# A minibinder against a Sphingobacterium nuclear transport factor 2 family protein

The binder covered a surface formed mainly by the target's β-strands, with hydrophobic side chains set among glutamates and lysines. The target was a nuclear transport factor 2 family protein from Sphingobacterium, and the binder had 79 residues. All structures and binding effects described here came from computation, not experiment.

Target sequence: MMFLLSASNSFGQIDTNLVYEKADNIIRLIENNKIDSLLISSTDSIRCLPCNEVGLKQYINSKIFFTQRLQEIFTPNLIARLKNAEKLIVEESEPYPSYVVFYKIFGRDEIAFGHEGATFGIWLRSNEKLKFTAIETIP

Starting binder sequence: MSSEFRADVEVEENEDTVELIVRIEEVKEDGEEPVYRPNTVPIPPGDIRVELSQDGNTFTLRVETEDGERTITMKVLEP

Co-folded model of the target and the binder:
């Protein structure tokens, strides 16, 4: 018989280092084109905000996303910026509870009109073992 | 030392949605520097009311639509 004591104090904030490490690992898997590992580490669909061809429906089957969209989004220049970027975590309640790791990919002196404070977000489902589920950039 | 953040929300109407774009900025001595770019929340077209409130590093977006109220939270986690 197991006694459940007050569990509310056991549900404190996640170790942020685990979240940062997971986001960086997703980026490494992308850089090295590790599609099978990406699929295991991801939800069945990826919300791709920068995928303009999807219109209002931004969810793409993850296998299609990783095999057909990665190279146009994750250019060598973007990968290099992600590797050197300052980061922060925002815990978001919508559309699914997630930790979003935002990479500051442009400094203030590099921002062109319409790109103010541009960041790149990697969404990890907080309730699904930090599975990768979305990317986000908003100019 | 703890970082301070502030935020605003922009409402952008598109053909099929109303997008709520939240911009969270870190307050620094040399001025503000964006650390978190806007979160886009698509909402069906119609009459809406939007309120953004802040408690520490937690931002709450209250969205009133014809169908009721939605609450969206965004919490900046310290490293």
């Amino acid at each position: 018989m197991m006694f459940l004591l007050s569990a509310s104090n056991s549900f404190g904030q996640i170790d942020t280092n685990l979240v940062y490490e997971k986001a960086d690992n997703i980026i490494r898997l992308i850089e090295n084109n590790k599609i099978d590992s990406l699929l295991i580490s991801s939800t069945d669909s990826i919300r791709c905000l920068p995928c303009n061809e999807v219109g209002l429906k931004q969810y793409i089957n993850s296998k299609i996303f990783f095999t057909q969209r990665l190279q146009e989004i994750f250019t060598p220049n973007l990968i290099a910026r992600l590797k050197n970027a300052e980061k922060l975590i925002v815990e978001e309640s919508e559309p699914y509870p997630s930790y979003v790791v935002f990479y500051k990919i442009f400094g203030r002196d590099e921002i062109a009109f319409g790109h103010e404070g541009a960041t790149f977000g990697i969404w990890l489902r907080s309730n699904e073992k930090l599975k990768f589920t979305a990317i986000e950039t908003i100019p | 030392m703890s970082s301070e953040f502030r935020a605003d929300v922009e409402v952008e109407e598109n053909e099929d949605t109303v997008e709520l774009i939240v911009r969270i900025e870190e307050v620094k001595e040399d001025g503000e520097e964006p650390v978190y770019r806007p979160n886009t929340v698509p909402i069906p077209p119609g009459d809406i009311r939007v309120e953004l409130s802040q408690d520490g590093n937690t931002f709450t977006l209250r969205v009133e639509t014809e169908d009721g109220e939605r609450t969206i939270t965004m919490k900046v986690l310290e490293p």

Initially, binder strand 3 placed V35 against target L88 and Y36 against target V90 and F102. Around strand 6, binder T73, K75 and L77 paired through their backbones with target S93, E91 and I89. Each mutant was built from and compared with the template, the best design up to that point. All replacements were in the binder.

## Strand 3 and the target sheet

The mutant D16M/I21Y/N39Y was far less likely to bind, by the model. Positions 16 and 21 had no steady target contact before or after. Y39 gained a hydrogen bond to target E92, but the binder shifted and its Y36 lost contact with target V90, E92 and F102. Displacing that aromatic ring may have outweighed the gains.

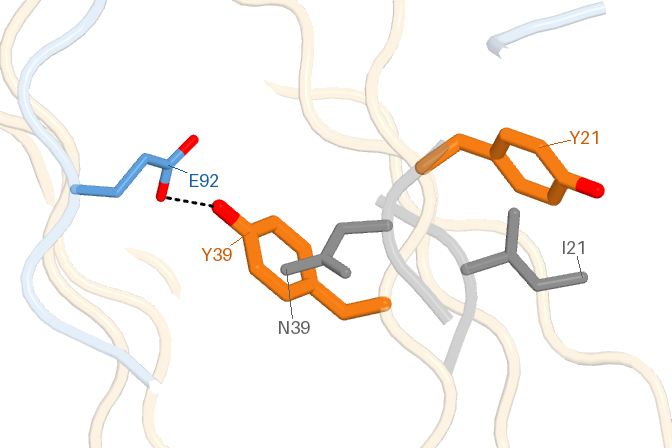
N39Y and I21Y with target E92, the old binder laid onto the new pose, showing old side chains in gray, new ones in orange and target residues in blue. Here and below, any dashes link polar atoms that lie close in one sampled model; some don't hold up in repeat predictions, and the text doesn't count them.

Y36W left predicted binding essentially unchanged. The tyrosine had lain against target V90 and F102 and hydrogen-bonded to E92, whereas the larger indole met target K87, L88, F102, K104 and T119. The new packing apparently just offset what was given up.

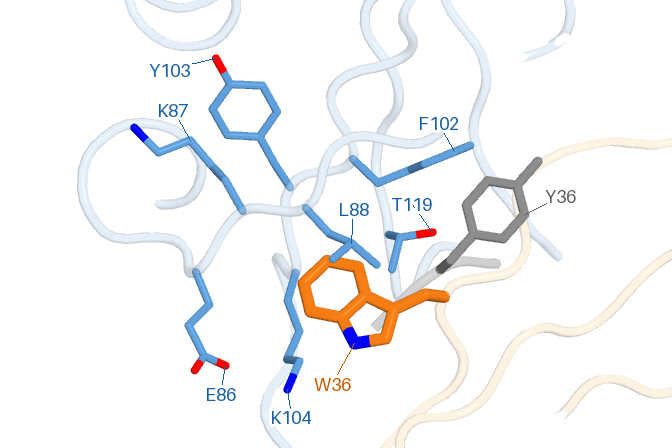
Y36W among target E86, K87, L88, F102, Y103, K104 and T119.

Predicted affinity increased with R37L/I72N, which became the template. Arginine had only grazed the target, while leucine settled against target L88, F102 and T119, a largely nonpolar patch. N72 kept the isoleucine's contact with target E94 and added hydrogen bonds to E92, S93 and the E94 backbone. The pose also shifted, bringing binder Y36 to target G117 and T119. Either replacement could have supplied the benefit.

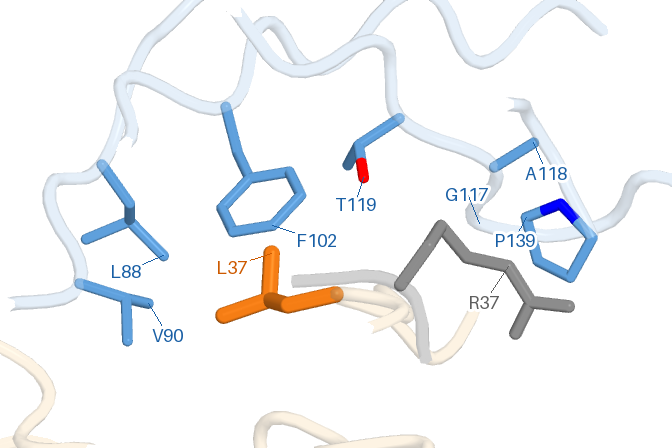
R37L near target L88, V90, F102, G117, A118, T119 and P139.

## The flanking strands and strand 3

E26K/T73Y was expected to be a much weaker binder. Reversing the charge at position 26 removed a salt bridge to target K104, a plausible cause. Y73 preserved the threonine's backbone bonds to target S93 and added packing there, although its own effect could not be separated.

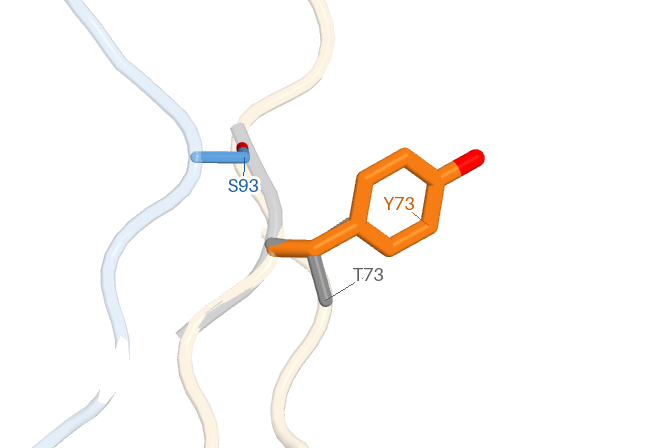
T73Y beside target S93.

For N14P/E26L/T40Q, predicted binding was greatly reduced. P14 lost the asparagine's contact with target V54, and uncharged L26 could not bridge to target K104. T40 had rested on target L49 and hydrogen-bonded to E136, but the longer glutamine only brushed target R47 and E136. Each loss may have contributed.

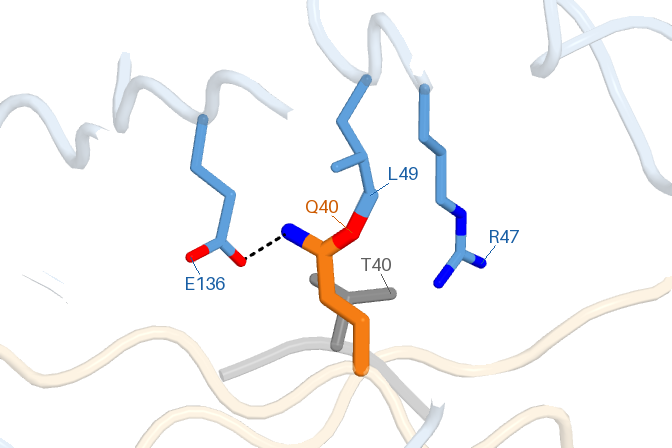
T40Q with target R47, L49 and E136.

The pair F5L/E26D was computed to be unfavorable. The smaller L5 no longer reached target L88, and D26, though still acidic, formed no bridge to target K104. Every replacement of E26 had broken this bridge, suggesting that it needed both charge and length, but none was tested alone.

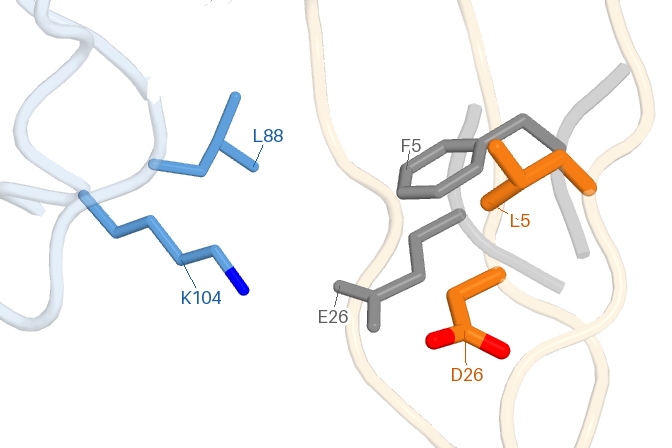
E26D and F5L with target L88 and K104.

Predicted affinity decreased with Y36H/L37V/K75L. H36 gave up the tyrosine's backbone bonds to target G117 and T119, lying instead by V90, F102 and E92. The shorter V37 met target I138 in place of L88, F102 and T119. Since L75 kept its backbone pairing with target E91, the rearranged strand 3 seemed the likelier cause.

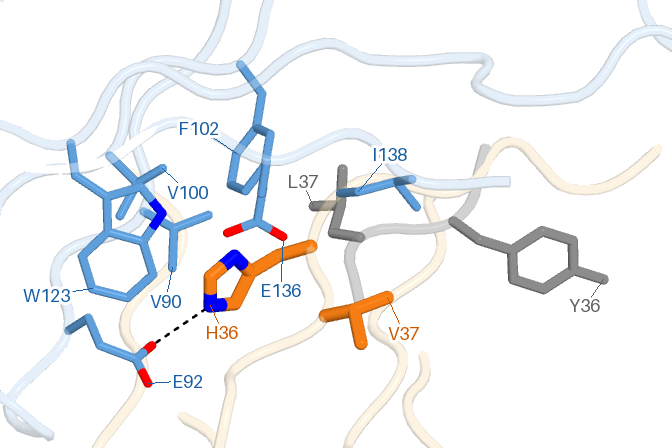
Y36H and L37V with target V90, E92, V100, F102, W123, E136 and I138, the old binder laid onto the new pose.

T73H alone was less likely to bind, by the model. Like tyrosine, histidine retained the backbone bonds and added packing against target S93, while binder Y36 lost its bond to target T119. The local contacts did not explain the result, though β-branched threonine may simply have suited the strand better.

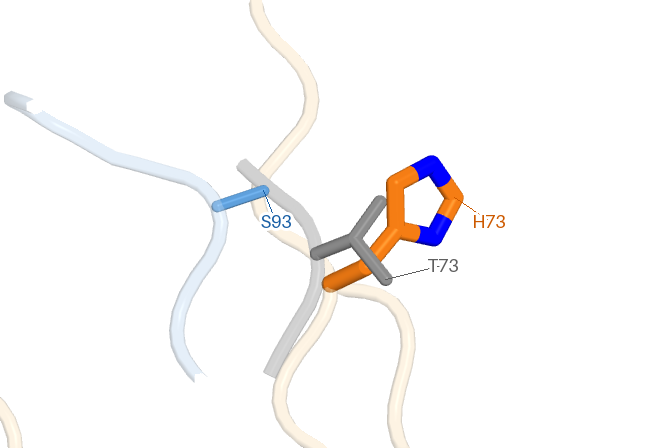
T73H beside target S93.

Y36W/L37P/P38V was expected to be a stronger binder and was carried forward. In a shifted pose, W36 left the tyrosine's site at target E116 and G117 to spread across E86, K87, L88, F102 and K104. P37 moved off target L88 and F102 onto I138 and P139, staying against T119 and bonding to it through the backbone. V38 kept only target F102 among the former proline's partners. Binder K28 also gained a salt bridge to target E86, and binder V35 a backbone bond to target K104. Because Y36W had been neutral in the starting design, the gain may have depended on its new neighbors.

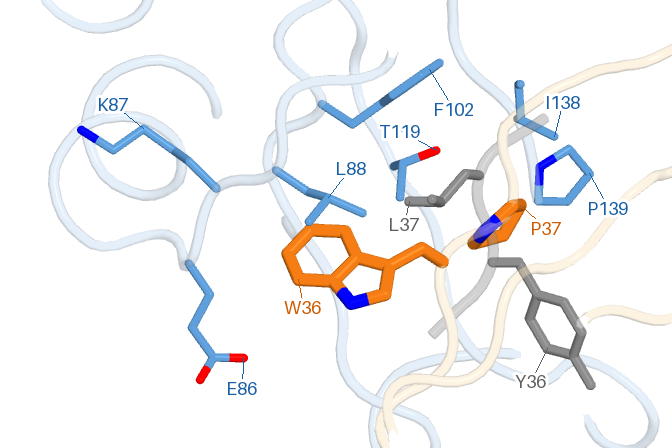
Y36W and L37P with target E86, K87, L88, F102, T119, I138 and P139.

## The paired strand and the hydrophobic patch

With K75Y, predicted binding was reduced. Backbone pairing with target E91 persisted, and the ring added packing against it. However, the salt bridge from binder K28 to target E86 disappeared, as did a hydrogen bond from binder T73 to target S93. Lysine may have better suited this acidic edge, although it formed no salt bridge itself.

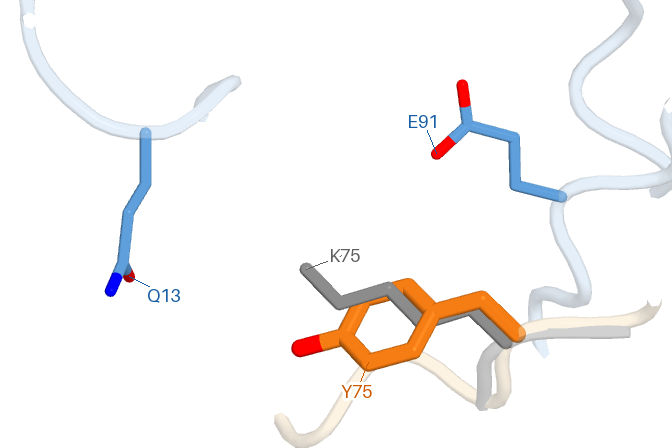
K75Y near target Q13 and E91.

Predicted affinity fell sharply for D8T/P37R/M74R. Position 8 remained without steady contact, and R74 added a salt bridge to target E92 while keeping the methionine's packing. R37, however, retained only target I138, losing T119 and P139. The binder shifted, and its W36 came away from target E86 and K87, so disruption of strand 3 probably outweighed the new charge pair.

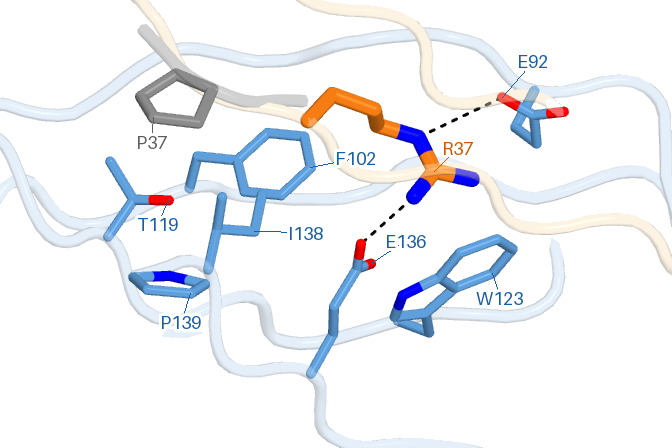
P37R with target E92, F102, T119, W123, E136, I138 and P139.

V35Q/T40E was computed to be strongly unfavorable. In the template, V35 had lain against target E116 and bonded through its backbone to K104, while T40 touched target I138. The mutant could not be placed reliably, so its contacts were unknown. Longer polar side chains may have fitted poorly, particularly a glutamate near target E136.

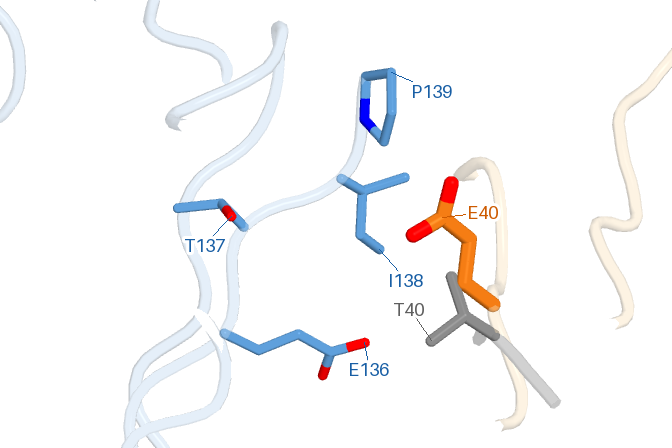
T40E near target E136, T137, I138 and P139.

By the model, W36F/M74V/E78D was much less likely to bind. Of the tryptophan's broad footprint, phenylalanine kept only target L88, and the shifted binder lost backbone bonds to target K104 and T119. V74 still met target V90 and E92, and position 78 still grazed target T16. The smaller ring was thus the likeliest cause, though it was not isolated.

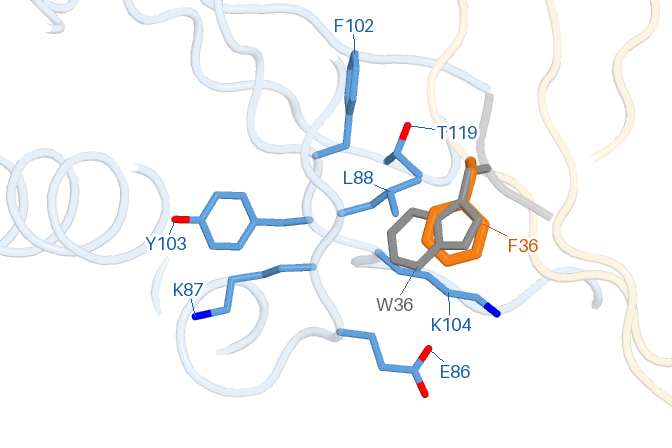
W36F among target E86, K87, L88, F102, Y103, K104 and T119.

## The ends of strand 6 and the center of strand 3

Predicted affinity was about the same for E12D/N72D. Position 12 lost a marginal contact with target H115. D72 stayed against target E94 but lacked the asparagine's hydrogen bonds, consistent with aspartate having no side-chain donor. Those bonds were apparently dispensable, or were offset by new packing of binder V38 on target V90.

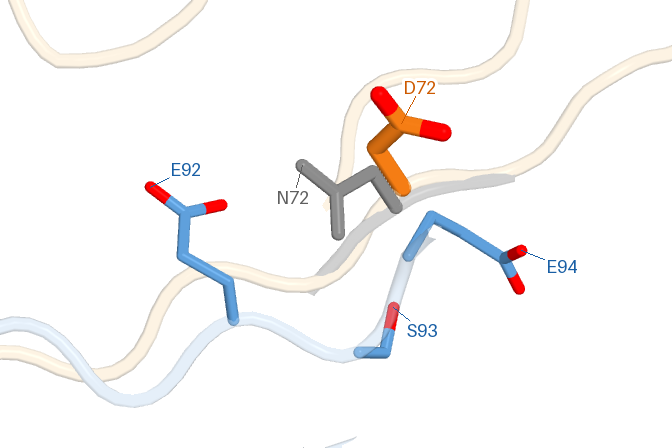
N72D beside target E92, S93 and E94.

E78I made no appreciable difference to predicted binding. Where the glutamate had only skimmed target T16, I78 formed a backbone hydrogen bond to target Q13. Loss of the bridge between binder K28 and target E86 may have canceled that gain.

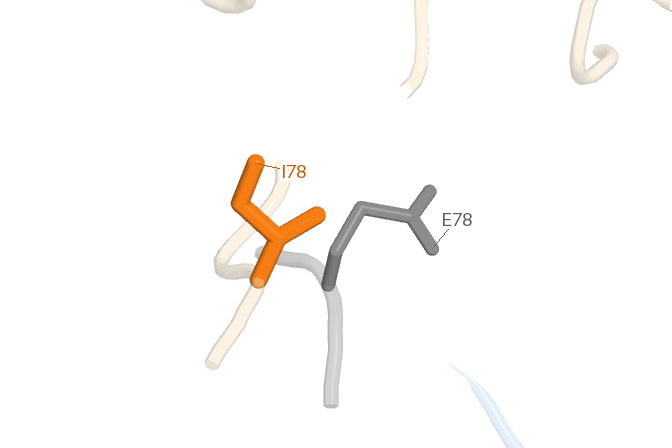
E78I, with no target residue close enough to be drawn.

The mutant P37R/V38K was expected to be a weaker binder. R37 formed a salt bridge to target E116, and K38 formed one to target E92 while staying against F102. Yet the proline's hold on target T119 and P139 was again lost, and binder T40 left target I138. Exposed salt bridges seemed a poor exchange for that close fit.

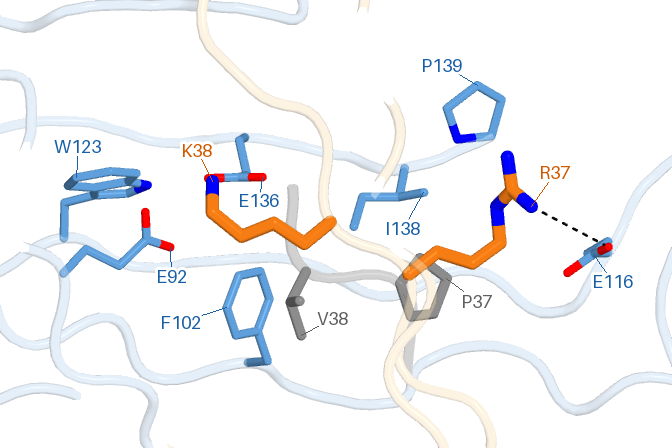
P37R and V38K with target E92, F102, E116, W123, E136, I138 and P139.

Predicted binding was improved by E78Q, and this replacement was retained. Like isoleucine, glutamine traded the faint contact with target T16 for a backbone bond to target Q13, but here the bridge from binder K28 to target E86 survived. A neutral, polar side chain may have suited this exposed position, although the contacts did not fully explain the gain.

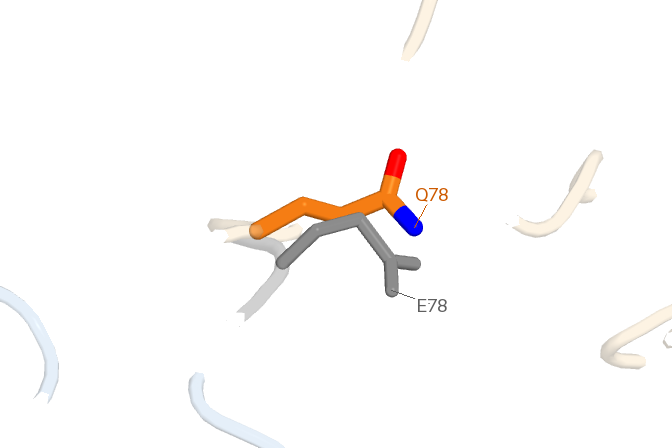
E78Q, with no target residue near enough to be shown.

## The complete interface

The best design carried Y36W, R37P, P38V, I72N and E78Q. Its interface was modelled with confidence, and it was expected to be a much stronger binder than the starting design.

Final binder sequence: MSSEFRADVEVEENEDTVELIVRIEEVKEDGEEPVWPVNTVPIPPGDIRVELSQDGNTFTLRVETEDGERTNTMKVLQP

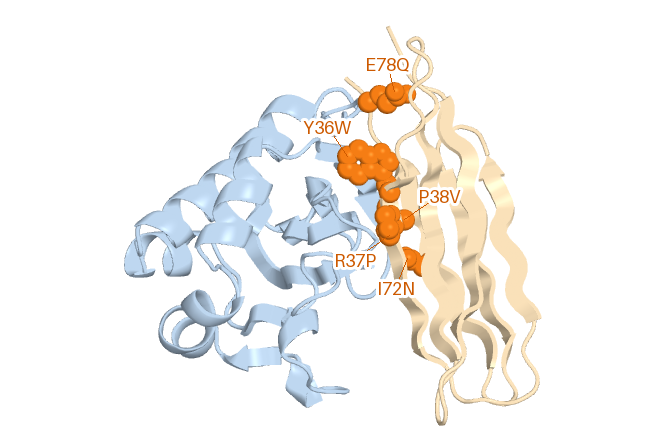
The final complex, with the target in pale blue, the binder in pale orange and side chains that differ from the start as orange spheres.

The predictions favored a binder that held the target along two strands. On binder strand 3, they favored a large aromatic residue followed by compact nonpolar ones: W36 across target L88, F102 and K104, P37 against target T119, I138 and P139, and V38 on target F102. Small, β-branched V35 and T40 flanked this group, with binder F5 covering target L88 and binder K28 bridging to target E86.

Along strand 6 and the following loop, they favored backbone pairing of binder T73, K75 and L77 with target S93, E91 and I89, and uncharged, polar glutamine at binder position 78. Position 72 accepted asparagine or aspartate.

Aromatic rings at binder positions 73 and 75 were disfavored. So were combinations that put a smaller ring at 36, arginine in place of P37 or longer polar residues at 35 and 40, or that replaced E26 while it bridged to target K104. Added salt bridges did not rescue predicted affinity when the packing of strand 3 was disturbed.